User: What is the target?

Reply: It is FliJ, a flagellar protein from Bacillota; the sequence may cover just one domain.

User: These are the sequences.

Target: MEAFKFSLNRVRNYKSQVLDKEKKVLGTLQRKRDEILEKVETLEKYRDDKIAELSFKQQKGATMSELLSFNYLIENARLQIQAALLELYKAEEEVEAQRQVVITVYQEKTGMDKLEEKQVEEYRLLEAKSAENEIMQVISNRMADKSRNSNSISGIA

Starting minibinder: DIAEVAEPVADNQTLSTSVQLIIVLRFLRSAKSEEEREQVRQFFRLVLSRFLSDPRPTKEEFGGIAEFVTAFASTYSDEFKEEAEEVLRAANQ

The predicted pose of the binder on its target:
């Protein structure tokens, strides 16, 4: 039936297109998150490197001007790390929210695929029943023909 | 600042506990003042409270959180030991 075929094709294509779209959105959000994470890691490495340089300079007798300059750089990096962590939090929230959207759409598509499998199986069962009925009709016709022919010659085994 | 993140992250139903704890750890490594460290402690407490409430985590989620909390407690002294022990007790139930 045209309505059955139309329904399956349209719904399947639509859900597949929605899934692909939502996966692409997730990928964009993940790239944004990765960029912010890299920014955080770069700032953390910079801060750690400056802390290590300060420690080394203190052992060698750094001037007060050098100590103040290093402490300023370290403090500025610390504040930038906190700001970048706020960005990371928001980006992680967007990724997780979109991941749930993708999961929901995937579950809907899987449910539609299972419904289609059930509909195809029901159609196959109806075809098998129709074929069985057709076979039974042929058998009945041959039994009727054989009964009529039993009044005549039949030596065939 | 840290206070701006604490409430929204702890209340965000979509963020996993592992992600929230990673954020807590990174804030703790950046914290310098006692005020900042107290804010991070409150943040940690909120994350743990949400994790322990509902829905029940899988055994794998508990295992990962327990490992993180154990490393966290070992690294950051007694400041967060009580919070870490609370998670470990819940993981054993």
């Amino acid at each position: 039936m045209e309505a059955f075929k139309f329904s399956l094709n349209r719904v399947r294509n639509y859900k597949s297109q929605v899934l692909d779209k939502e996966k692409k959105v997730l990928g964009t959000l993940q790239r944004k998150r990765d960029e912010i994470l890299e920014k955080v890691e770069t700032l953390e490495k910079y801060r750690d490197d400056k802390i290590a340089e300060l420690s080394f300079k203190q052992q060698k007798g750094a001037t007060m001007s050098e100590l103040l300059s290093f402490n300023y750089l370290i403090e500025n990096a610390r504040l930038q790390i906190q700001a970048a962590l706020l960005e990371l939090y928001k980006a992680e929230e967007e990724v997780e929210a979109q991941r749930q959207v993708v999961i929901t759409v995937y579950q809907e598509k899987t449910g539609m695929d299972k419904l289609e499998e059930k509909q195809v199986e029901e159609y196959r069962l109806l075809e098998a029943k129709s074929a069985e009925n057709e076979i039974m009709q042929v058998i009945s016709n041959r039994m009727a023909d054989k009964s009529r022919n039993s009044n005549s010659i039949s030596g065939i085994a | 600042d840290i206070a701006e993140v604490a409430e929204p992250v702890a209340d965000n139903q979509t963020l996993s506990t592992s992600v929230q704890l990673i954020i807590v750890l990174r804030f703790l490594r950046s914290a310098k003042s006692e005020e900042e460290r107290e804010q991070v402690r409150q943040f940690f407490r909120l994350v743990l409270s949400r994790f322990l409430s509902d829905p029940r985590p899988t055994k794998e989620e508990f295992g990962g959180i327990a490992e993180f909390v154990t490393a966290f407690a070992s690294t950051y002294s007694d400041e967060f030991k009580e919070e870490a022990e609370e998670v470990l007790r819940a993981a054993n139930q």

Where is the site?

Reply: It lies on the target's helices, spanning L37 to R47 and E75 to E96, and mixes charged and hydrophobic residues. All structures and binding effects here are computational predictions, with no experimental measurements behind them. Each design adds substitutions to the parent, the best binder so far.

User: The starting binder has no reliable pose, so no contacts to go on. Do P8E in its first helix and F27K in its second tighten or loosen the modelled complex?

Reply: They loosen it, and the parent stays. There is still no dependable pose, so contacts cannot explain why.

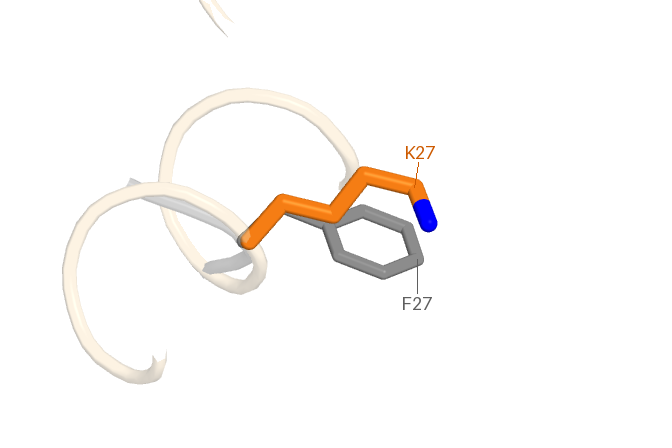
Overlay of F27K, with no target residue near enough to draw; close-ups show old side chains gray, new ones orange and target residues blue. The close-ups each come from a single predicted structure, whose polar contacts are dashed; only those that persist from model to model count as bonds in the text.

User: Can I2A and P8H, both in that unplaced binder's first helix, be regarded as beneficial?

Reply: Yes, predicted binding improves greatly, and this becomes the parent. A2 grazes target Q82 and H8 grazes target Y89. Such light contacts hardly explain the gain, and neither substitution can be credited alone.

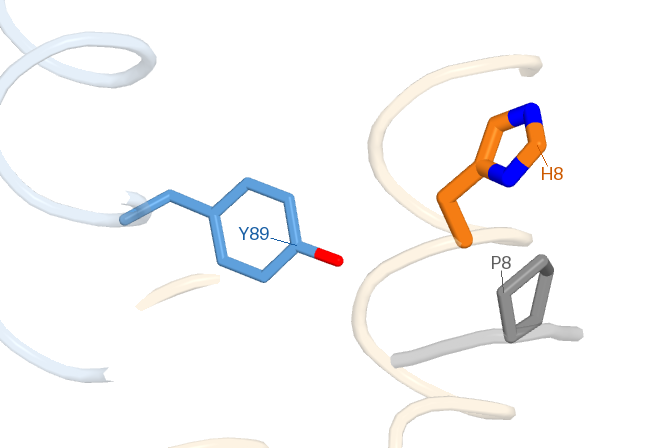
Overlay of P8H beside target Y89.

User: Binder L15, in a loop, rests against target Y89, E92 and E93. R26, in the second helix, forms salt bridges with target E41 and E44 and lies against L85, while loop residue K32 brushes target R78. How does L15A, R26I and K32I compare with the parent?

Reply: It is predicted to underperform badly and is dropped. No reliable pose remains. Alanine offers less packing surface and isoleucine cannot pair with glutamates, so either loss could matter.

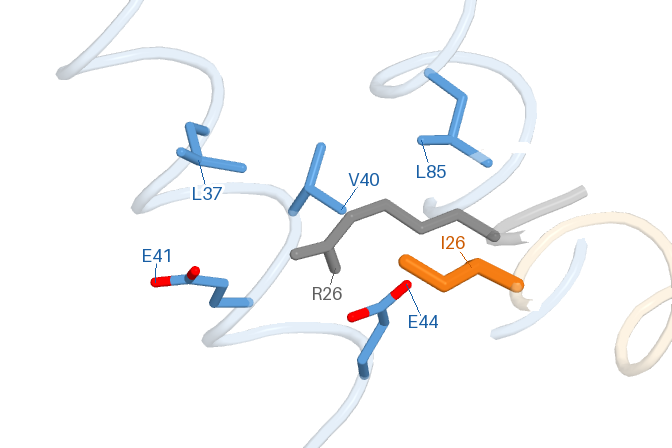
Overlay of R26I with target L37, V40, E41, E44 and L85.

User: V47, in the binder's third helix, makes no lasting contact with the target. Is V47A bad news for binding?

Reply: No, it's good news in the model, and it is carried forward. A47 also stays off the target, but binder H8 gains a hydrogen bond to target Y89. The effect is presumably indirect, perhaps through how the binder's helices settle.

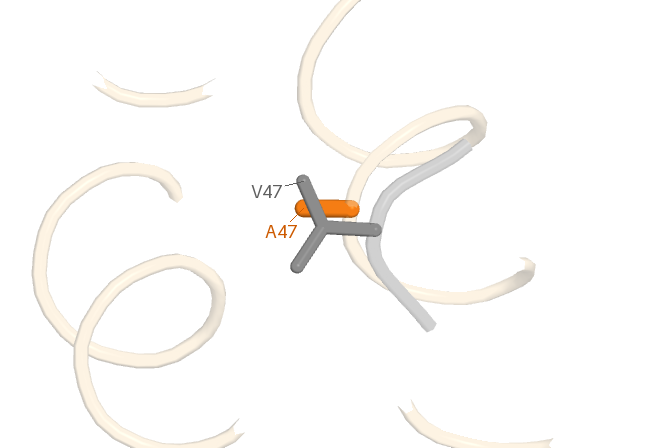
V47A, with no target residue near enough to draw.

User: In the binder's loops, N12 hydrogen-bonds to target Y89 and E93 and leans on Y89, while A31 skims target R78 and Q82. Is N12H with A31V deleterious?

Reply: Yes, severely so in the prediction, and the parent stands. H12 holds no lasting contact, V31 still only skims, and binder S30 loses its hydrogen bond to target Q82. Histidine's ring may not reproduce the bonding geometry of asparagine's amide, though valine could share the blame.

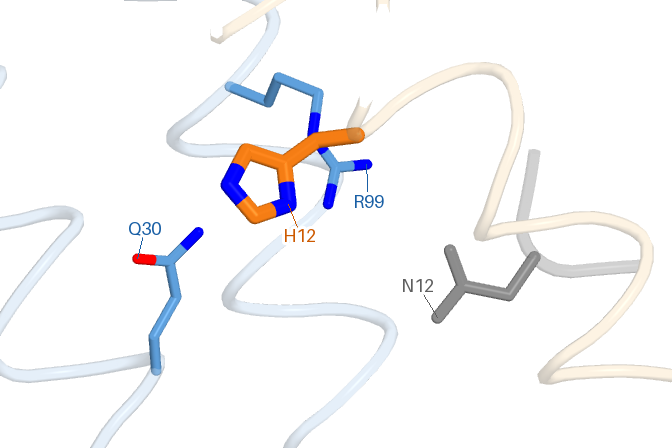
Overlay of N12H with target Q30 and R99.

User: Starting from those same contacts, do N12T and A31I tighten or loosen the modelled complex?

Reply: They loosen it greatly and are discarded. The pose becomes uncertain. Threonine may be too short for asparagine's bonds, or a branched side chain may fit poorly at 31; both designs confound these possibilities.

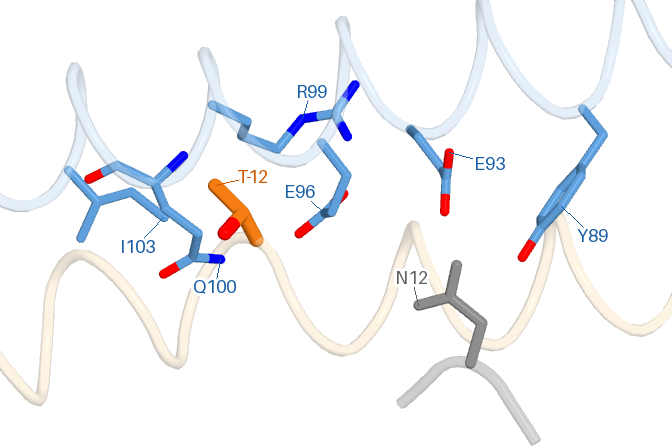
Overlay of N12T with target Y89, E93, E96, R99, Q100 and I103.

User: Binder V5, in the first helix, sits against target L86. R26 pairs with the glutamates, and K32 lies against target R78 despite their like charges. Can V5E, R26K and K32P be regarded as beneficial?

Reply: No, they are predicted to be highly detrimental and are not kept. The binder has no dependable placement. Glutamate puts charge against a leucine, lysine lacks arginine's broad bonding group, and proline restricts the loop; any could be responsible.

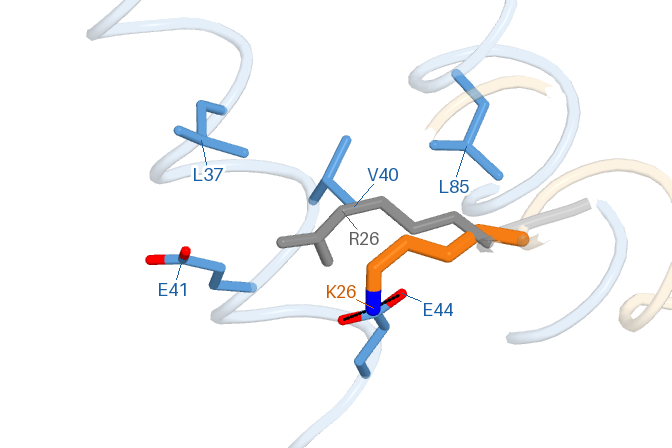
R26K with target L37, V40, E41, E44 and L85.

User: Binder F27 nestles against target Q82 and L85. How does F27W compare with the parent?

Reply: It is predicted to fall far short, so F27 stays. W27 contacts target L85 and L86, and the pose shifts. Binder V5 and H8 now reach target Y106, and binder Q20 meets Y89, while H8, V9 and N12 lose interactions with Y89. The larger ring probably cannot fit the original arrangement.

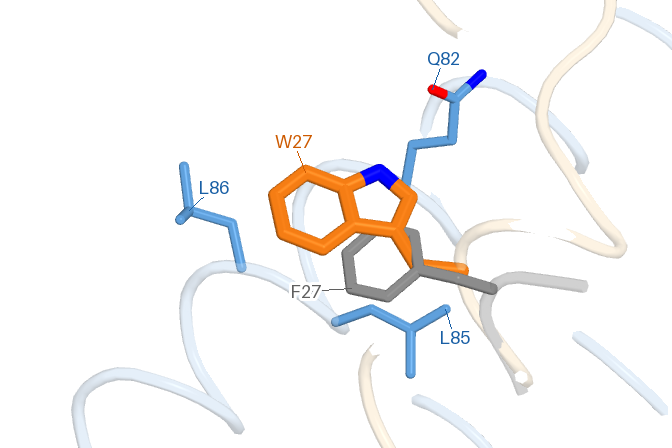
F27W with target Q82, L85 and L86.

User: Binder V9, in the first helix, touches target Y89, and R26 has its salt bridges. Is V9L with R26K bad news?

Reply: Yes, very bad news in the model, and the parent is retained. Again no reliable pose emerges. Lysine's recurrence suggests that positive charge alone is insufficient at 26, although leucine might crowd Y89.

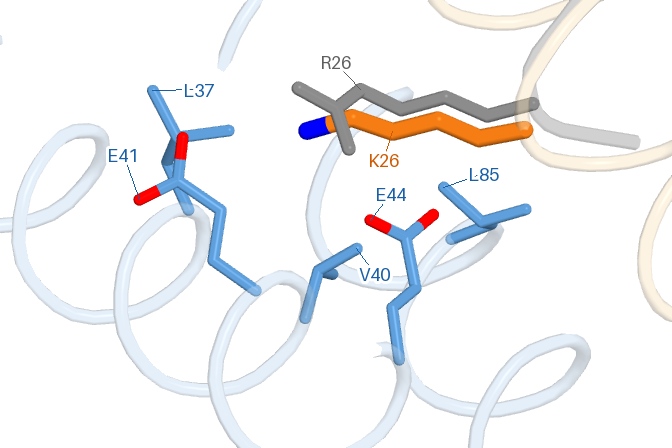
Overlay of R26K with target L37, V40, E41, E44 and L85.

User: F27 still contacts target Q82 and L85, and A31 skims R78 and Q82. Is F27L with A31M deleterious?

Reply: No, it is predicted to be advantageous and becomes the parent. L27 keeps the L85 contact, M31's backbone hydrogen-bonds to target R78, and binder S30 settles against Q82. This comes despite losing the H8 bond to target Y89, I23 packing on target E92 and the R29 salt bridge to target E44. Smaller leucine and flexible methionine may seat this end of the helix better.

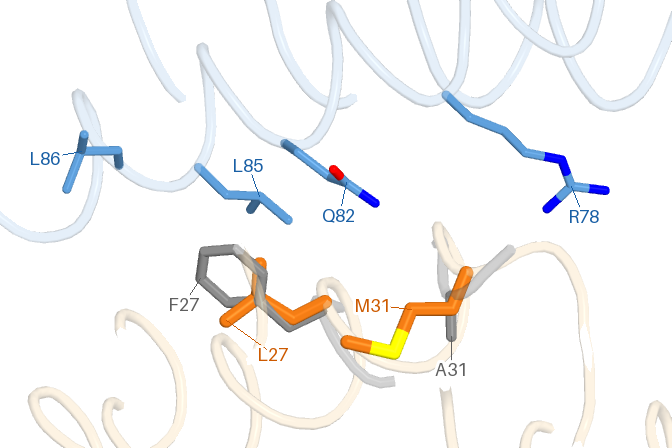
F27L and A31M with target R78, Q82, L85 and L86.

User: Binder L15 covers target Y89, E92 and E93, and L27 meets L85. Do L15K and L27Y tighten or loosen the modelled complex?

Reply: They loosen it sharply and are dropped. No pose is trustworthy. Nearby glutamates might seem to invite lysine, but leucine's packing may matter more, or tyrosine may be too bulky at 27, as tryptophan appears to be.

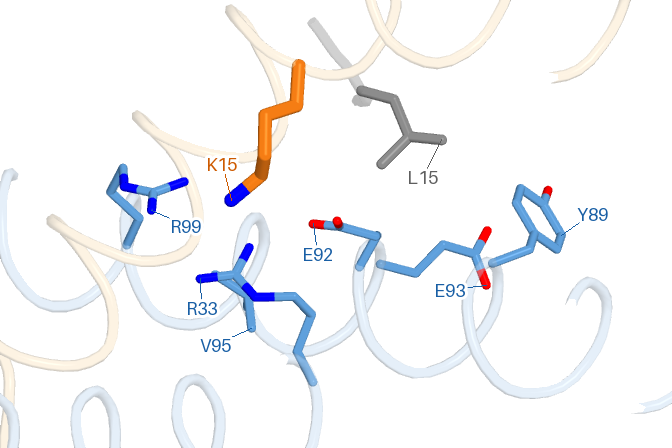
Overlay of L15K with target R33, Y89, E92, E93, V95 and R99.

User: Binder A2 now rests on target Q82, and H8 only grazes Y89. Can A2V and H8L be regarded as beneficial?

Reply: No, they are about inconsequential for predicted binding, so the parent stays. V2 keeps the Q82 contact, while L8 lies against Y89 and hydrogen-bonds to it through the backbone. These positions seem to allow some latitude, unless the effects cancel.

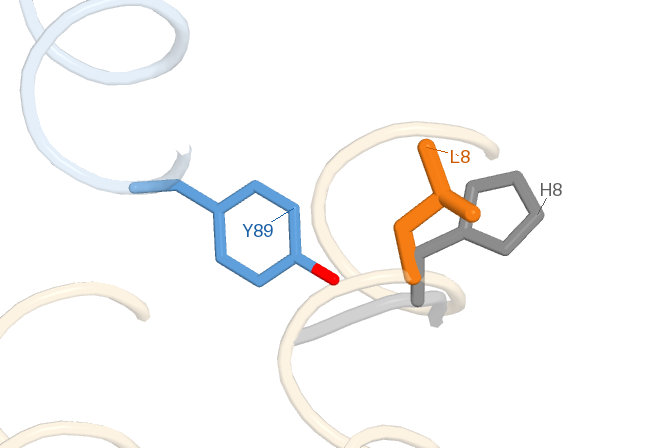
H8L beside target Y89.

User: Binder M31 bonds to target R78 through its backbone. How does M31A compare with the parent?

Reply: It probably underperforms, and methionine is kept. A31 retains the backbone bond and H8 gains packing on target Y89, but binder L15 loses contact with target E93, and S30 its packing on Q82. Methionine's side chain thus seems to help alongside L27, perhaps by positioning its neighbours.

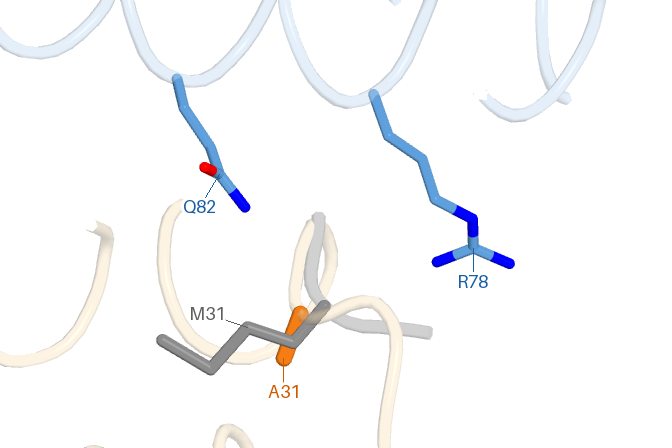
M31A with target R78 and Q82.

User: Binder S30, late in the second helix, touches target I81 and Q82 and hydrogen-bonds to Q82. L15 covers Y89, E92 and E93. Is L15I with S30G bad news?

Reply: Yes, the predicted loss is large, and neither is kept. I15 touches the same residues, whereas G30 makes only a backbone bond to target R78. Binder R29 and M31 lose their backbone bonds to target R47 and R78, respectively, and K32 nears R78's like charge, though H8 gains packing on Y89. Removing serine's side chain is the likelier cause, but it is not isolated.

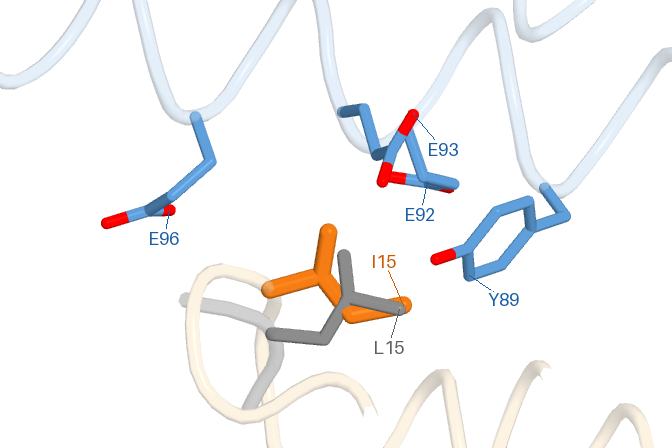
L15I with target Y89, E92, E93 and E96.

User: Binder N12 bonds to target Y89 and E93, and R26 to E41 and E44. Is N12K with R26W deleterious?

Reply: Yes, strongly so in the model, and the parent holds. The pose is no longer reliable. Tryptophan cannot form salt bridges and lysine differs from asparagine in reach and bonding, so two polar anchors probably go at once.

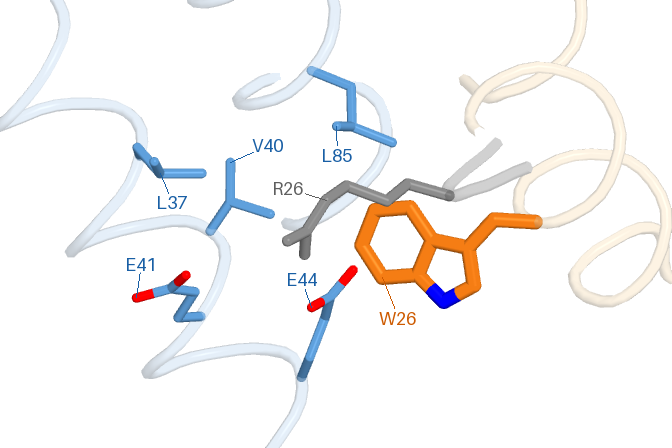
Overlay of R26W with target L37, V40, E41, E44 and L85.

User: In the binder's loop, T14 brushes target E96 and S16 has no lasting contact. I23, in the second helix, meets target Y89. Do T14R, S16P and I23L tighten or loosen the modelled complex?

Reply: They tighten it, giving a new parent. R14 forms a salt bridge with target E93, P16 rests on E96, and L23 touches both L88 and Y89. Binder S30 adds a backbone bond to target Q82. Charge pairing, a stiffer loop and broader hydrophobic packing could each contribute.

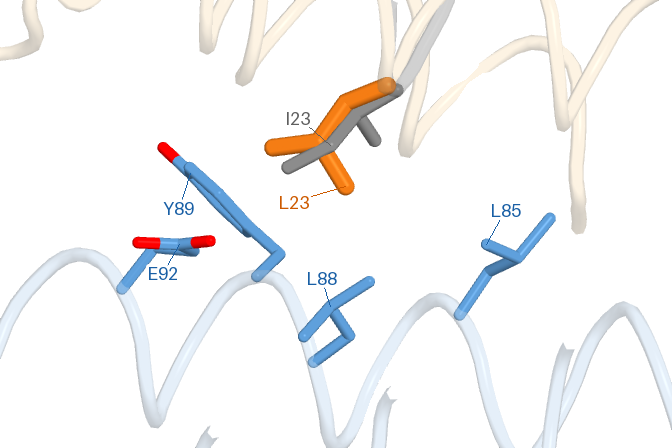
I23L with target L85, L88, Y89 and E92.

User: Binder A2 sits against target Q82, and K32 against R78. Can A2K and K32Y be regarded as beneficial?

Reply: No, they are predicted to be very detrimental and are discarded. No dependable pose survives. Long, charged lysine may not fit where alanine and valine do, or tyrosine may disturb the loop.

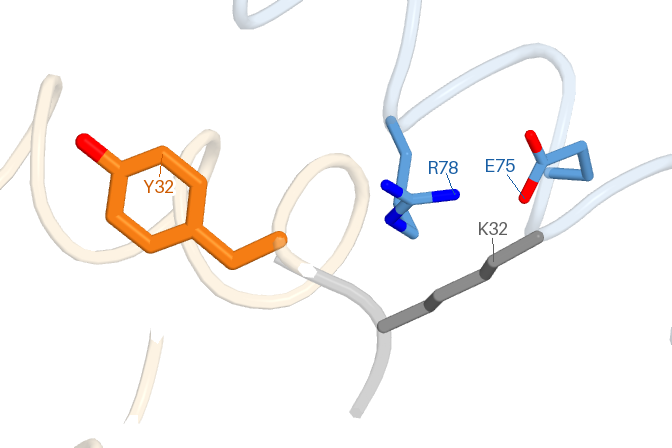
Overlay of K32Y with target E75 and R78.

User: Which design is best overall?

Reply: The one carrying I2A, P8H, T14R, S16P, I23L, F27L, A31M and V47A. It has a confident modelled interface and is predicted to bind far better than the start.

Final sequence: DAAEVAEHVADNQRLPTSVQLILVLRLLRSMKSEEEREQVRQFFRLALSRFLSDPRPTKEEFGGIAEFVTAFASTYSDEFKEEAEEVLRAANQ

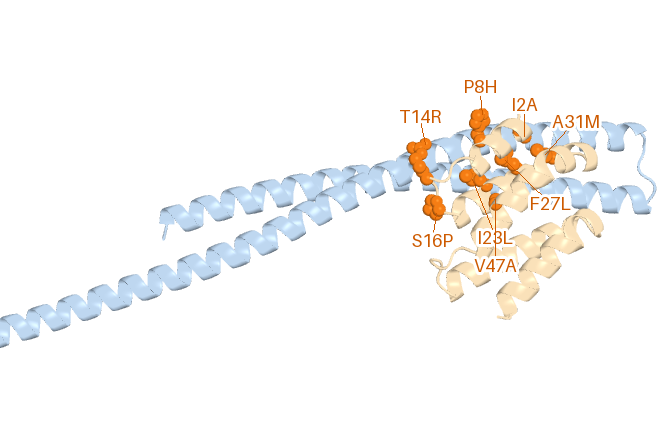
The final complex, with the target pale blue, the binder pale orange and side chains that differ from the start as orange spheres.

User: What does this target want from a binder?

Reply: The predictions favor hydrophobic packing along target L85, L86, L88 and Y89, supplied by binder V5, V9, L15, L23 and L27, with H8 also against Y89. At the acidic patches they favor arginine at 26 for target E41 and E44, arginine at 14 for E93, and asparagine at 12 bonding to Y89 and E93. Binder P16 and V19 cover target E96 and E92. Near target R78 and Q82, they favor a small residue at 2, serine at 30, methionine at 31 and lysine at 32. Away from the interface, alanine beats valine at 47.

The clearest things to avoid are tryptophan at 27 and reverting 31 to alanine. Replacing N12, L15, R26, S30 or K32 also looks risky, even with similar chemistry, though those predictions all come from combined substitutions.